Designing a nanobody against a GyrI-like protein

The target is a GyrI-like domain-containing protein from Intrasporangiaceae, with this sequence: MAGIEYVVKSLPPVRLVQTTGRVAHLSELGPTIGPAFQRLTGGLARAGVHVGPESLAWYDGDADGTTWGVGYPTSLETVDVEGAEVGDLPACERALTVVHRGSMATIGDAWRGLGEAVAARGLTGYGPCREVYLETPMDDPEAWVTELQQPVS

The binder is a nanobody (VHH), which starts as: QVQLVESGGGSVQAGGSLRLSCAASGTLNDNYAVGWFRQAPGKEREGVAALGRYFSWTYYADSVKGRFTVSLDNAKNTVYLQMNSLKPEDTALYYCAAVDDYGSGLLRPESYDYWGQGTQVTVSA

Predicted starting complex, target first:
Amino acid sequence: MAGIEYVVKSLPPVRLVQTTGRVAHLSELGPTIGPAFQRLTGGLARAGVHVGPESLAWYDGDADGTTWGVGYPTSLETVDVEGAEVGDLPACERALTVVHRGSMATIGDAWRGLGEAVAARGLTGYGPCREVYLETPMDDPEAWVTELQQPVS
Amino acid sequence: QVQLVESGGGSVQAGGSLRLSCAASGTLNDNYAVGWFRQAPGKEREGVAALGRYFSWTYYADSVKGRFTVSLDNAKNTVYLQMNSLKPEDTALYYCAAVDDYGSGLLRPESYDYWGQGTQVTVSA
């Protein structure tokens, strides 16, 4: 917490080639999204669809649980790959953001710290929020750099 | 064990405001949620507002949107319900509830494991 910098940004609209799903409990997110992202990436590669290097996950909540998506920014309007779809994330005028440096094993601490920062500023968070994977060196998960982006009002 | 204690209830005239507090003692998982519920005589307990700790999202029953605000003070381990523009139909016993590793249906009583004793809110015409 000390030394962590929270930055207010606007977020652009983003079109994604992605896979989406739902979970009933937050503890299911990692075990569900990881395999789904691997299947998406493999399917896009086999189809010759060029993506990367940046990718992201997004999360939104409703009465039935948490909806999630994971994928890559794209200019495509459609995609013909099993399990993949093209979708859009809305622009956002204000989001509170933080950069997490470390493995995904500790990403939850960063989300909760961001939530505390939102509350401390008297703001209200809404979805979809974004988890942007800025640097993901192979075989060095402790060197990952991820930006968390929580839309606020 | 988690214990929840509500406070801030009372009597107020229609159009008035009250702020309820829910103080939590004990240990909650880092992925907890807290909800406010109410029960009027002869009616089922209904969800009013809820807040999840992880993504900082809030949920409201349609009947209270724009009038009630739920918030959290982590330093005091306390959840608040600010109730503005109160109406006689808001009269009820208000309960605070909590759950570890929250899931769907945060305005449903079945989603919660820990409950407070309730605090009475009475709104006069």

The site includes the target's helical residues Leu26, Ser27, Leu29, Trp111, Arg112 and Glu116, strand residues Tyr59 and Cys129, and loops around Ala63 and Tyr126. Numbering runs sequentially along each chain and follows no antibody scheme. Every complex here is a computed model, and every outcome is a prediction rather than a measurement. Each round alters the current lead, meaning the best design so far, which is initially the starting nanobody.

What does F55K do in CDR2, where the binder's Phe55 rests against the target's Leu26, Leu29, Tyr59, Trp111 and Cys129? The variant scores far below the current lead and is dropped. It has no reliable modelled pose, probably because lysine brings a charge into a largely hydrophobic pocket.

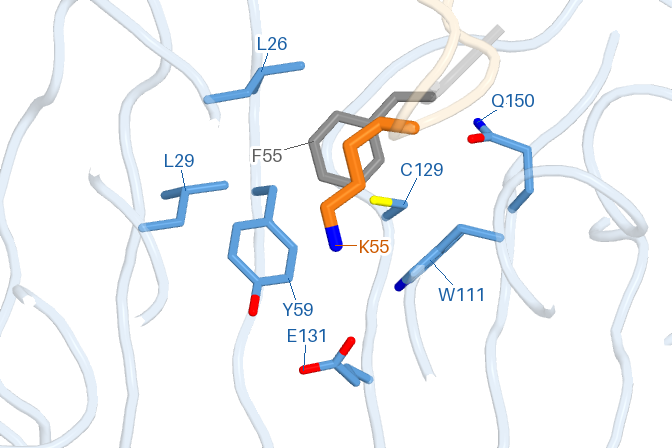
F55K is shown with the old side chain gray, the new one orange and target residues, including Leu26, Tyr59 and Trp111, blue. Here and below, any dashes link polar atoms that lie close in one sampled model; a bond that most other predictions lack is treated as absent in the text.

How does N31R+F55Y fare, changing that same phenylalanine along with CDR1's Asn31, which touches target Leu26 and hydrogen-bonds to target Arg112? It scores far below the lead, and its placement is uncertain. A buried hydroxyl could be costly, as could an arginine near Arg112, but the pair cannot separate these effects.

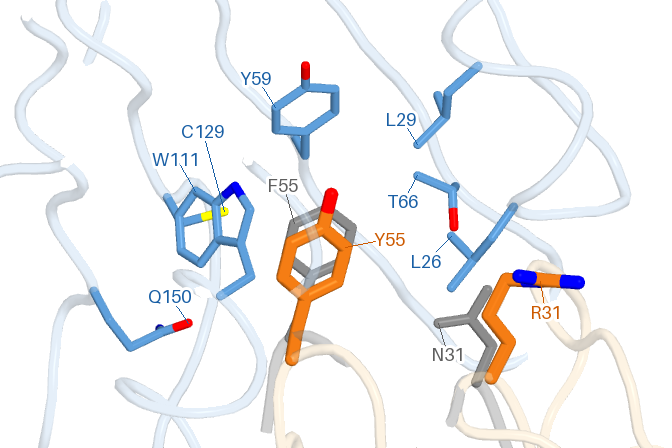
N31R+F55Y appears with target Leu26, Tyr59, Thr66 and Trp111.

What follows from Y59Q+D101Y, when the binder's own Tyr59 only grazes target Gly61 and its CDR3 Asp101 hydrogen-bonds to the backbone and side chain of target Ser27? The pair scores far below the lead, with no convincing arrangement on the target. Losing the aspartate's bonds seems the likelier cause, though neither substitution is isolated.

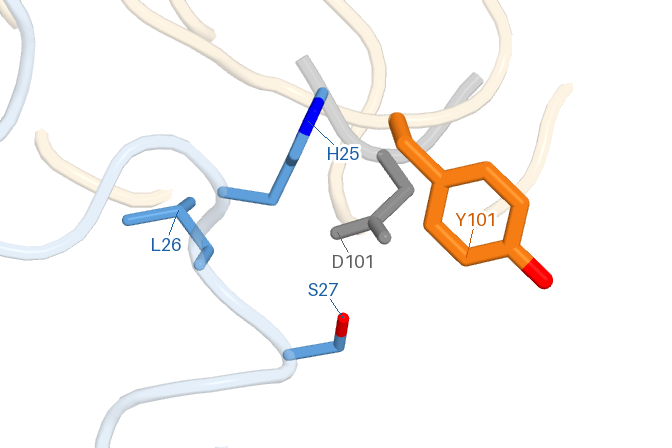
D101Y is laid onto the earlier design's pose beside target His25, Leu26 and Ser27.

What about R53W, given that CDR2's Arg53 forms a salt bridge with target Glu116 but also lies against the like-charged Arg112? This scores below the lead, so arginine stays. Tryptophan still touches Arg112, and binder Ser56 now meets target Gly115, but the salt bridge disappears. So do Ser56's backbone bond to target Gly125, binder Asn31's bond to Arg112 and binder Tyr54's contact with Arg112. These losses apparently outweigh any relief from repulsion.

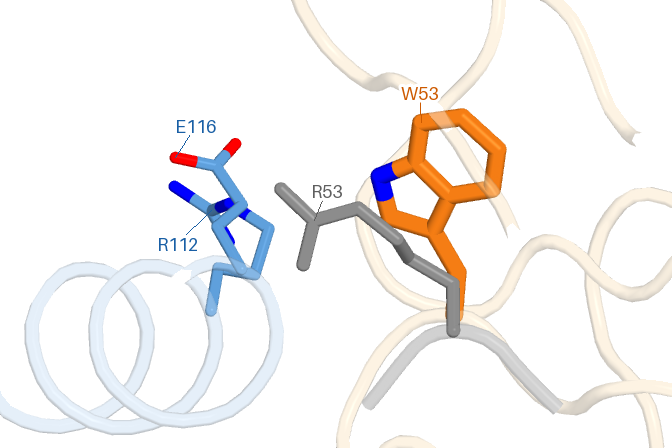
R53W is drawn with target Arg112 and Glu116.

How does the target pocket around binder Phe55, lined by Leu26, Tyr59 and Trp111, respond to F55L? Leucine scores far below the lead and yields no dependable pose. Hydrophobicity alone seems insufficient, and the pocket may need the breadth of an aromatic ring.

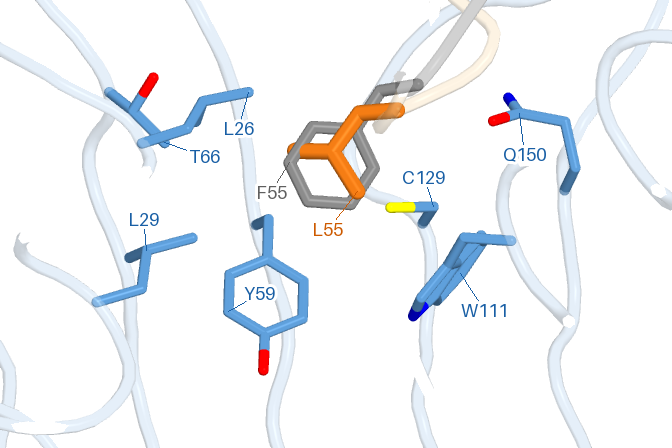
F55L sits among target Leu26, Leu29, Tyr59 and Trp111.

And F55S, which puts a small polar side chain where the ring meets those same residues? It too scores far below the lead, without settling into a clear position. Serine would presumably leave much of the pocket empty.

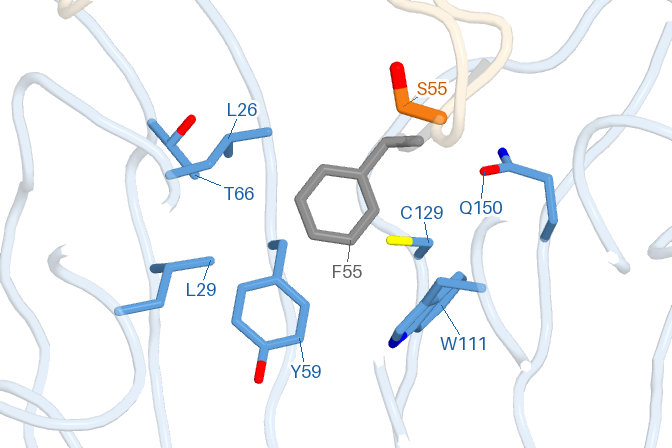
F55S is overlaid on the earlier design's pose near target Leu26, Tyr59 and Trp111.

What comes of N31R+S56R, replacing Asn31, which contacts target Leu26 and Arg112, and CDR2's Ser56, whose backbone bonds to that of target Gly125? The design scores far below the lead. Arg31 now touches target Ser27 and Arg56 touches target Gly115, while binder Trp57, Tyr59 and Leu106 gain contacts with target Gly125, Asp62 and Ala63, respectively. However, the replaced residues' hydrogen bonds vanish and Phe55 loses target Leu29, suggesting that added peripheral contacts do not repay a disturbed core.

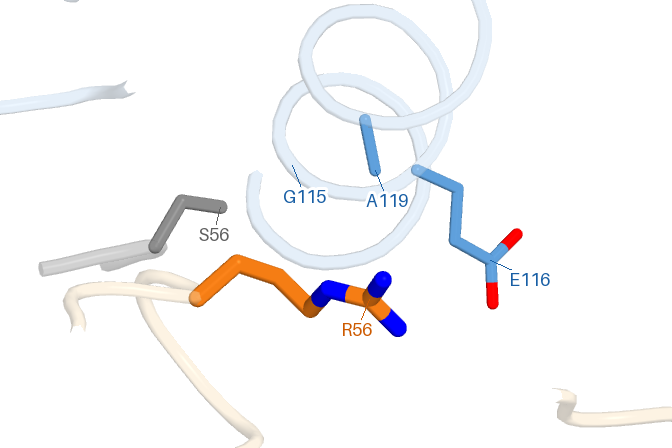
S56R is shown beside target Gly115, Glu116 and Ala119.

Where does W57K land, given that CDR2's Trp57 spreads across target Tyr59, Asp60, Gly61, Tyr126, Gly127 and Cys129? It scores far below the lead, and no trustworthy complex emerges. Glycines expose backbone that a flat ring can cover, something a thin, flexible lysine probably does poorly.

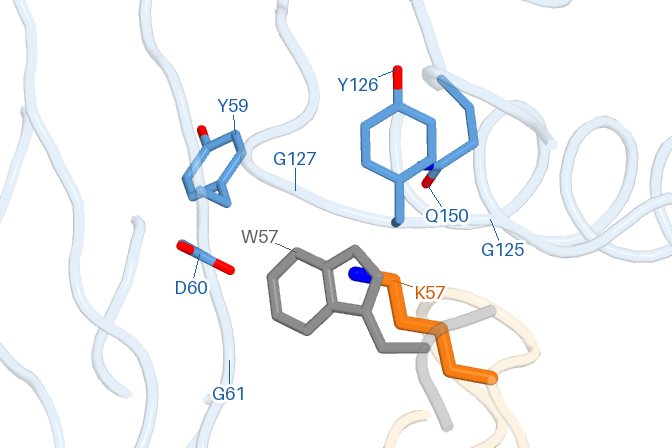
W57K appears with target Tyr59, Gly61, Tyr126 and Gly127.

What happens with F55W+Y102R, which changes the pocket phenylalanine and CDR3's Tyr102, both in contact with target Leu26? The pair scores above the lead and takes its place. Trp55 keeps the pocket contacts and adds target Thr66, while Arg102 lies against target Ala24. Binder Trp57 gains target Gly125 and a hydrogen bond to Gln150. Binder Ser56 trades its Gly125 bond for contact with Gly115, and Arg53 stops pressing on target Arg112. A fuller pocket is a plausible explanation, but either substitution could contribute.

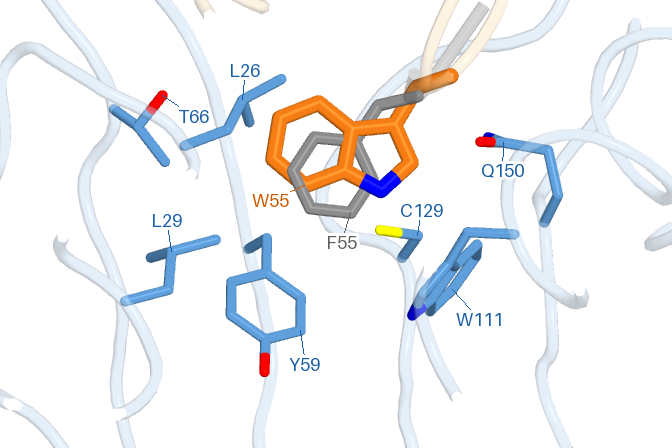
F55W is surrounded by target Leu26, Tyr59, Thr66 and Trp111.

How does this new lead respond to W57H+R108K, where Trp57 covers the target's Gly125 to Gly127 loop and bonds to Gln150, and CDR3's Arg108 just brushes target Ala63 and Asp64? The variant scores far below it, with no well-defined pose. Since the lysine swap is conservative and peripheral, histidine's smaller ring is the stronger suspect.

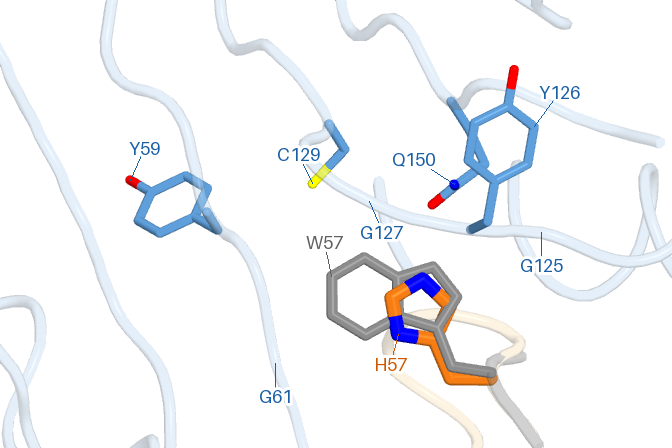
W57H is drawn against target Tyr59, Tyr126, Gly127 and Gln150.

What is the effect of Y54E+G105R, when CDR2's Tyr54 nestles against target Leu26, Gly108 and Trp111, and CDR3's Gly105 shares a backbone hydrogen bond with target Asp62? Together they score far below the lead, and the binder cannot be placed reliably. Glutamate may suit the nonpolar patch badly, arginine may crowd the backbone pairing, or both.

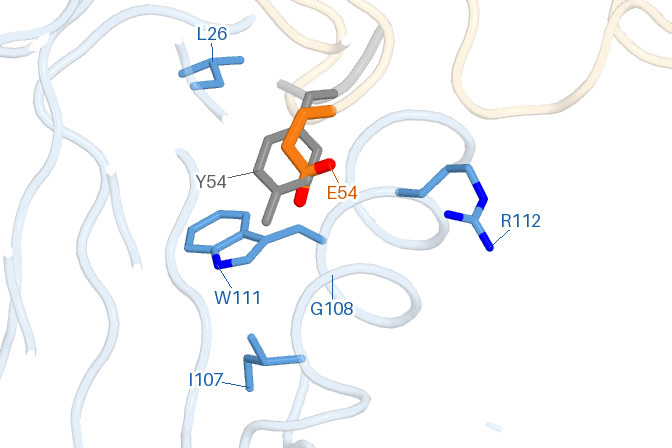
Y54E appears near target Leu26, Gly108 and Trp111.

What does D30S+W55F do, replacing CDR1's Asp30 beside target Arg112 and returning the pocket's Trp55 to phenylalanine? It scores below the lead and is not kept. Ser30 makes no lasting contact, and Phe55 does not reach target Thr66. Binder Trp57 loses packing against target Gly125 and Gln150, and Arg102 leaves target Ala24, although binder Thr58 gains target Thr124. This fits a preference for tryptophan, but removing a negative charge near Arg112 may also matter.

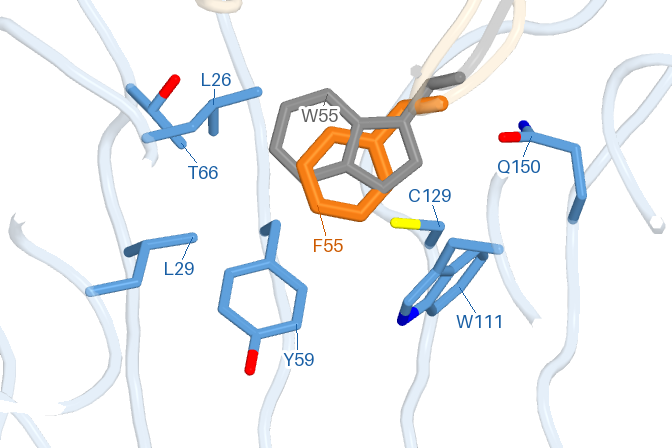
W55F is shown with target Leu26, Tyr59, Thr66 and Trp111.

How about D101G alone, now that Asp101 lies against target Leu26 and Ser27 and hydrogen-bonds to both? Glycine scores far below the lead and leaves the pose unresolved. The likely costs are the lost side-chain bonds to Ser27 and a floppier CDR3.

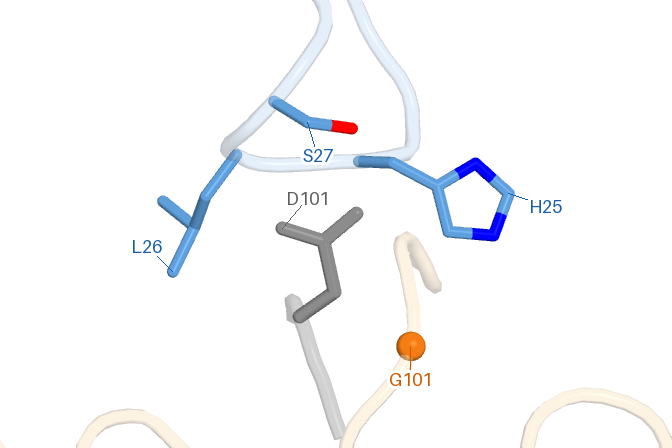
D101G is placed on the earlier design's pose next to target His25, Leu26 and Ser27.

What does S56H bring, where the binder's Ser56 touches target Gly115 and hydrogen-bonds to its backbone? Histidine scores above the lead and is carried forward. It gives up that bond but stays against Gly115 and reaches target Ala119, a helical turn along. Broader coverage of these small residues probably explains the gain.

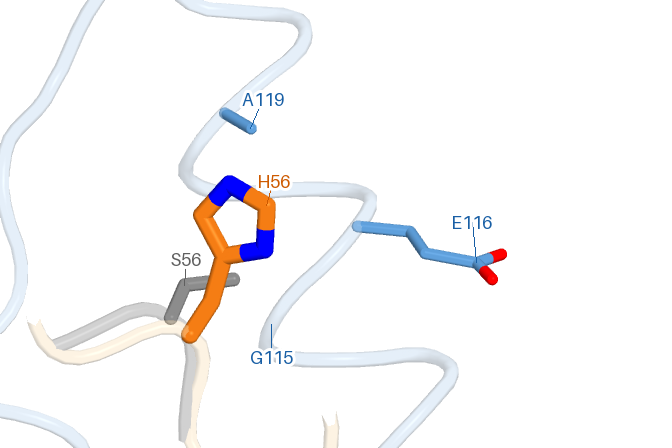
S56H lies alongside target Gly115, Glu116 and Ala119.

How does Y54L+H56K compare, with Tyr54 resting on target Leu26, Gly108 and Trp111, and His56 on target Gly115 and Ala119? It scores far below the lead, giving no credible pose, and is discarded. Both substitutions remove rings that may fit these shallow surfaces, though their separate effects are unknown.

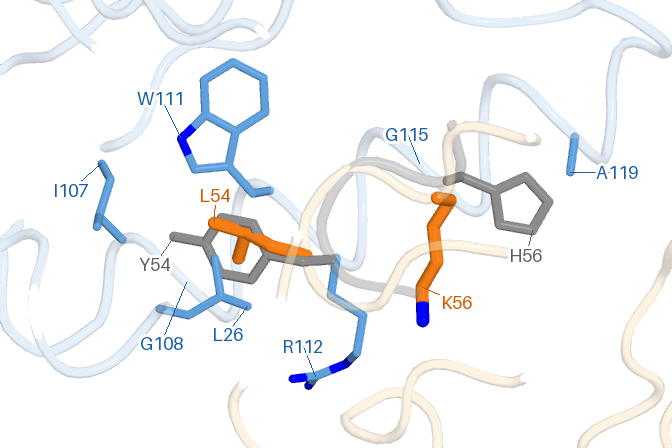
Y54L+H56K is drawn with target Leu26, Trp111, Gly115 and Ala119.

The best design overall carries F55W+S56H+Y102R. It scores far above the starting nanobody, and its interface is predicted with moderate confidence. Its sequence is: QVQLVESGGGSVQAGGSLRLSCAASGTLNDNYAVGWFRQAPGKEREGVAALGRYWHWTYYADSVKGRFTVSLDNAKNTVYLQMNSLKPEDTALYYCAAVDDRGSGLLRPESYDYWGQGTQVTVSA

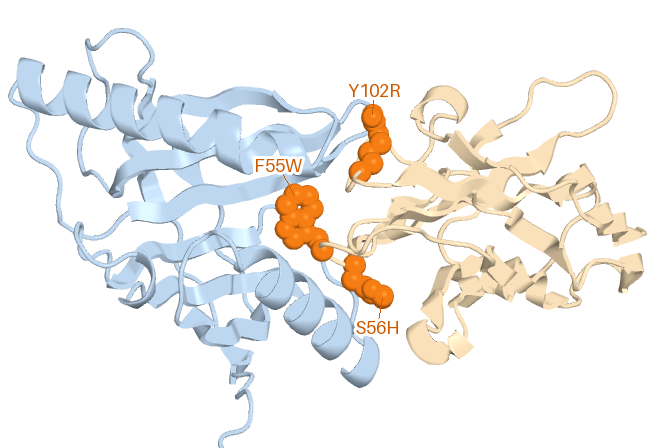
The whole final complex shows the target in pale blue, the binder in pale orange and the F55W+S56H+Y102R side chains as orange spheres.

Against this target, the predictions favor an aromatic CDR2. Binder position 55 suits a large hydrophobic ring, probably best tryptophan, in the target pocket of Leu26, Leu29, Tyr59, Trp111 and Cys129. Around it, they favor Trp57 across the target's Gly125 to Gly127 loop, His56 against target Gly115 and Ala119, and, on evidence from paired substitutions only, Tyr54 beside target Trp111.

They also favor keeping the binder's polar anchors, Asp101 at target Ser27 and Arg53 at target Glu116. The modelled interface is rounded out by binder Asp30 and Asn31 at target Arg112, and by binder Ser104, Gly105 and Arg108 along the target's Gly61 to Thr66 stretch. The clearest things to avoid are small, aliphatic or charged side chains at binder position 55, lysine at 57, and giving up either polar anchor.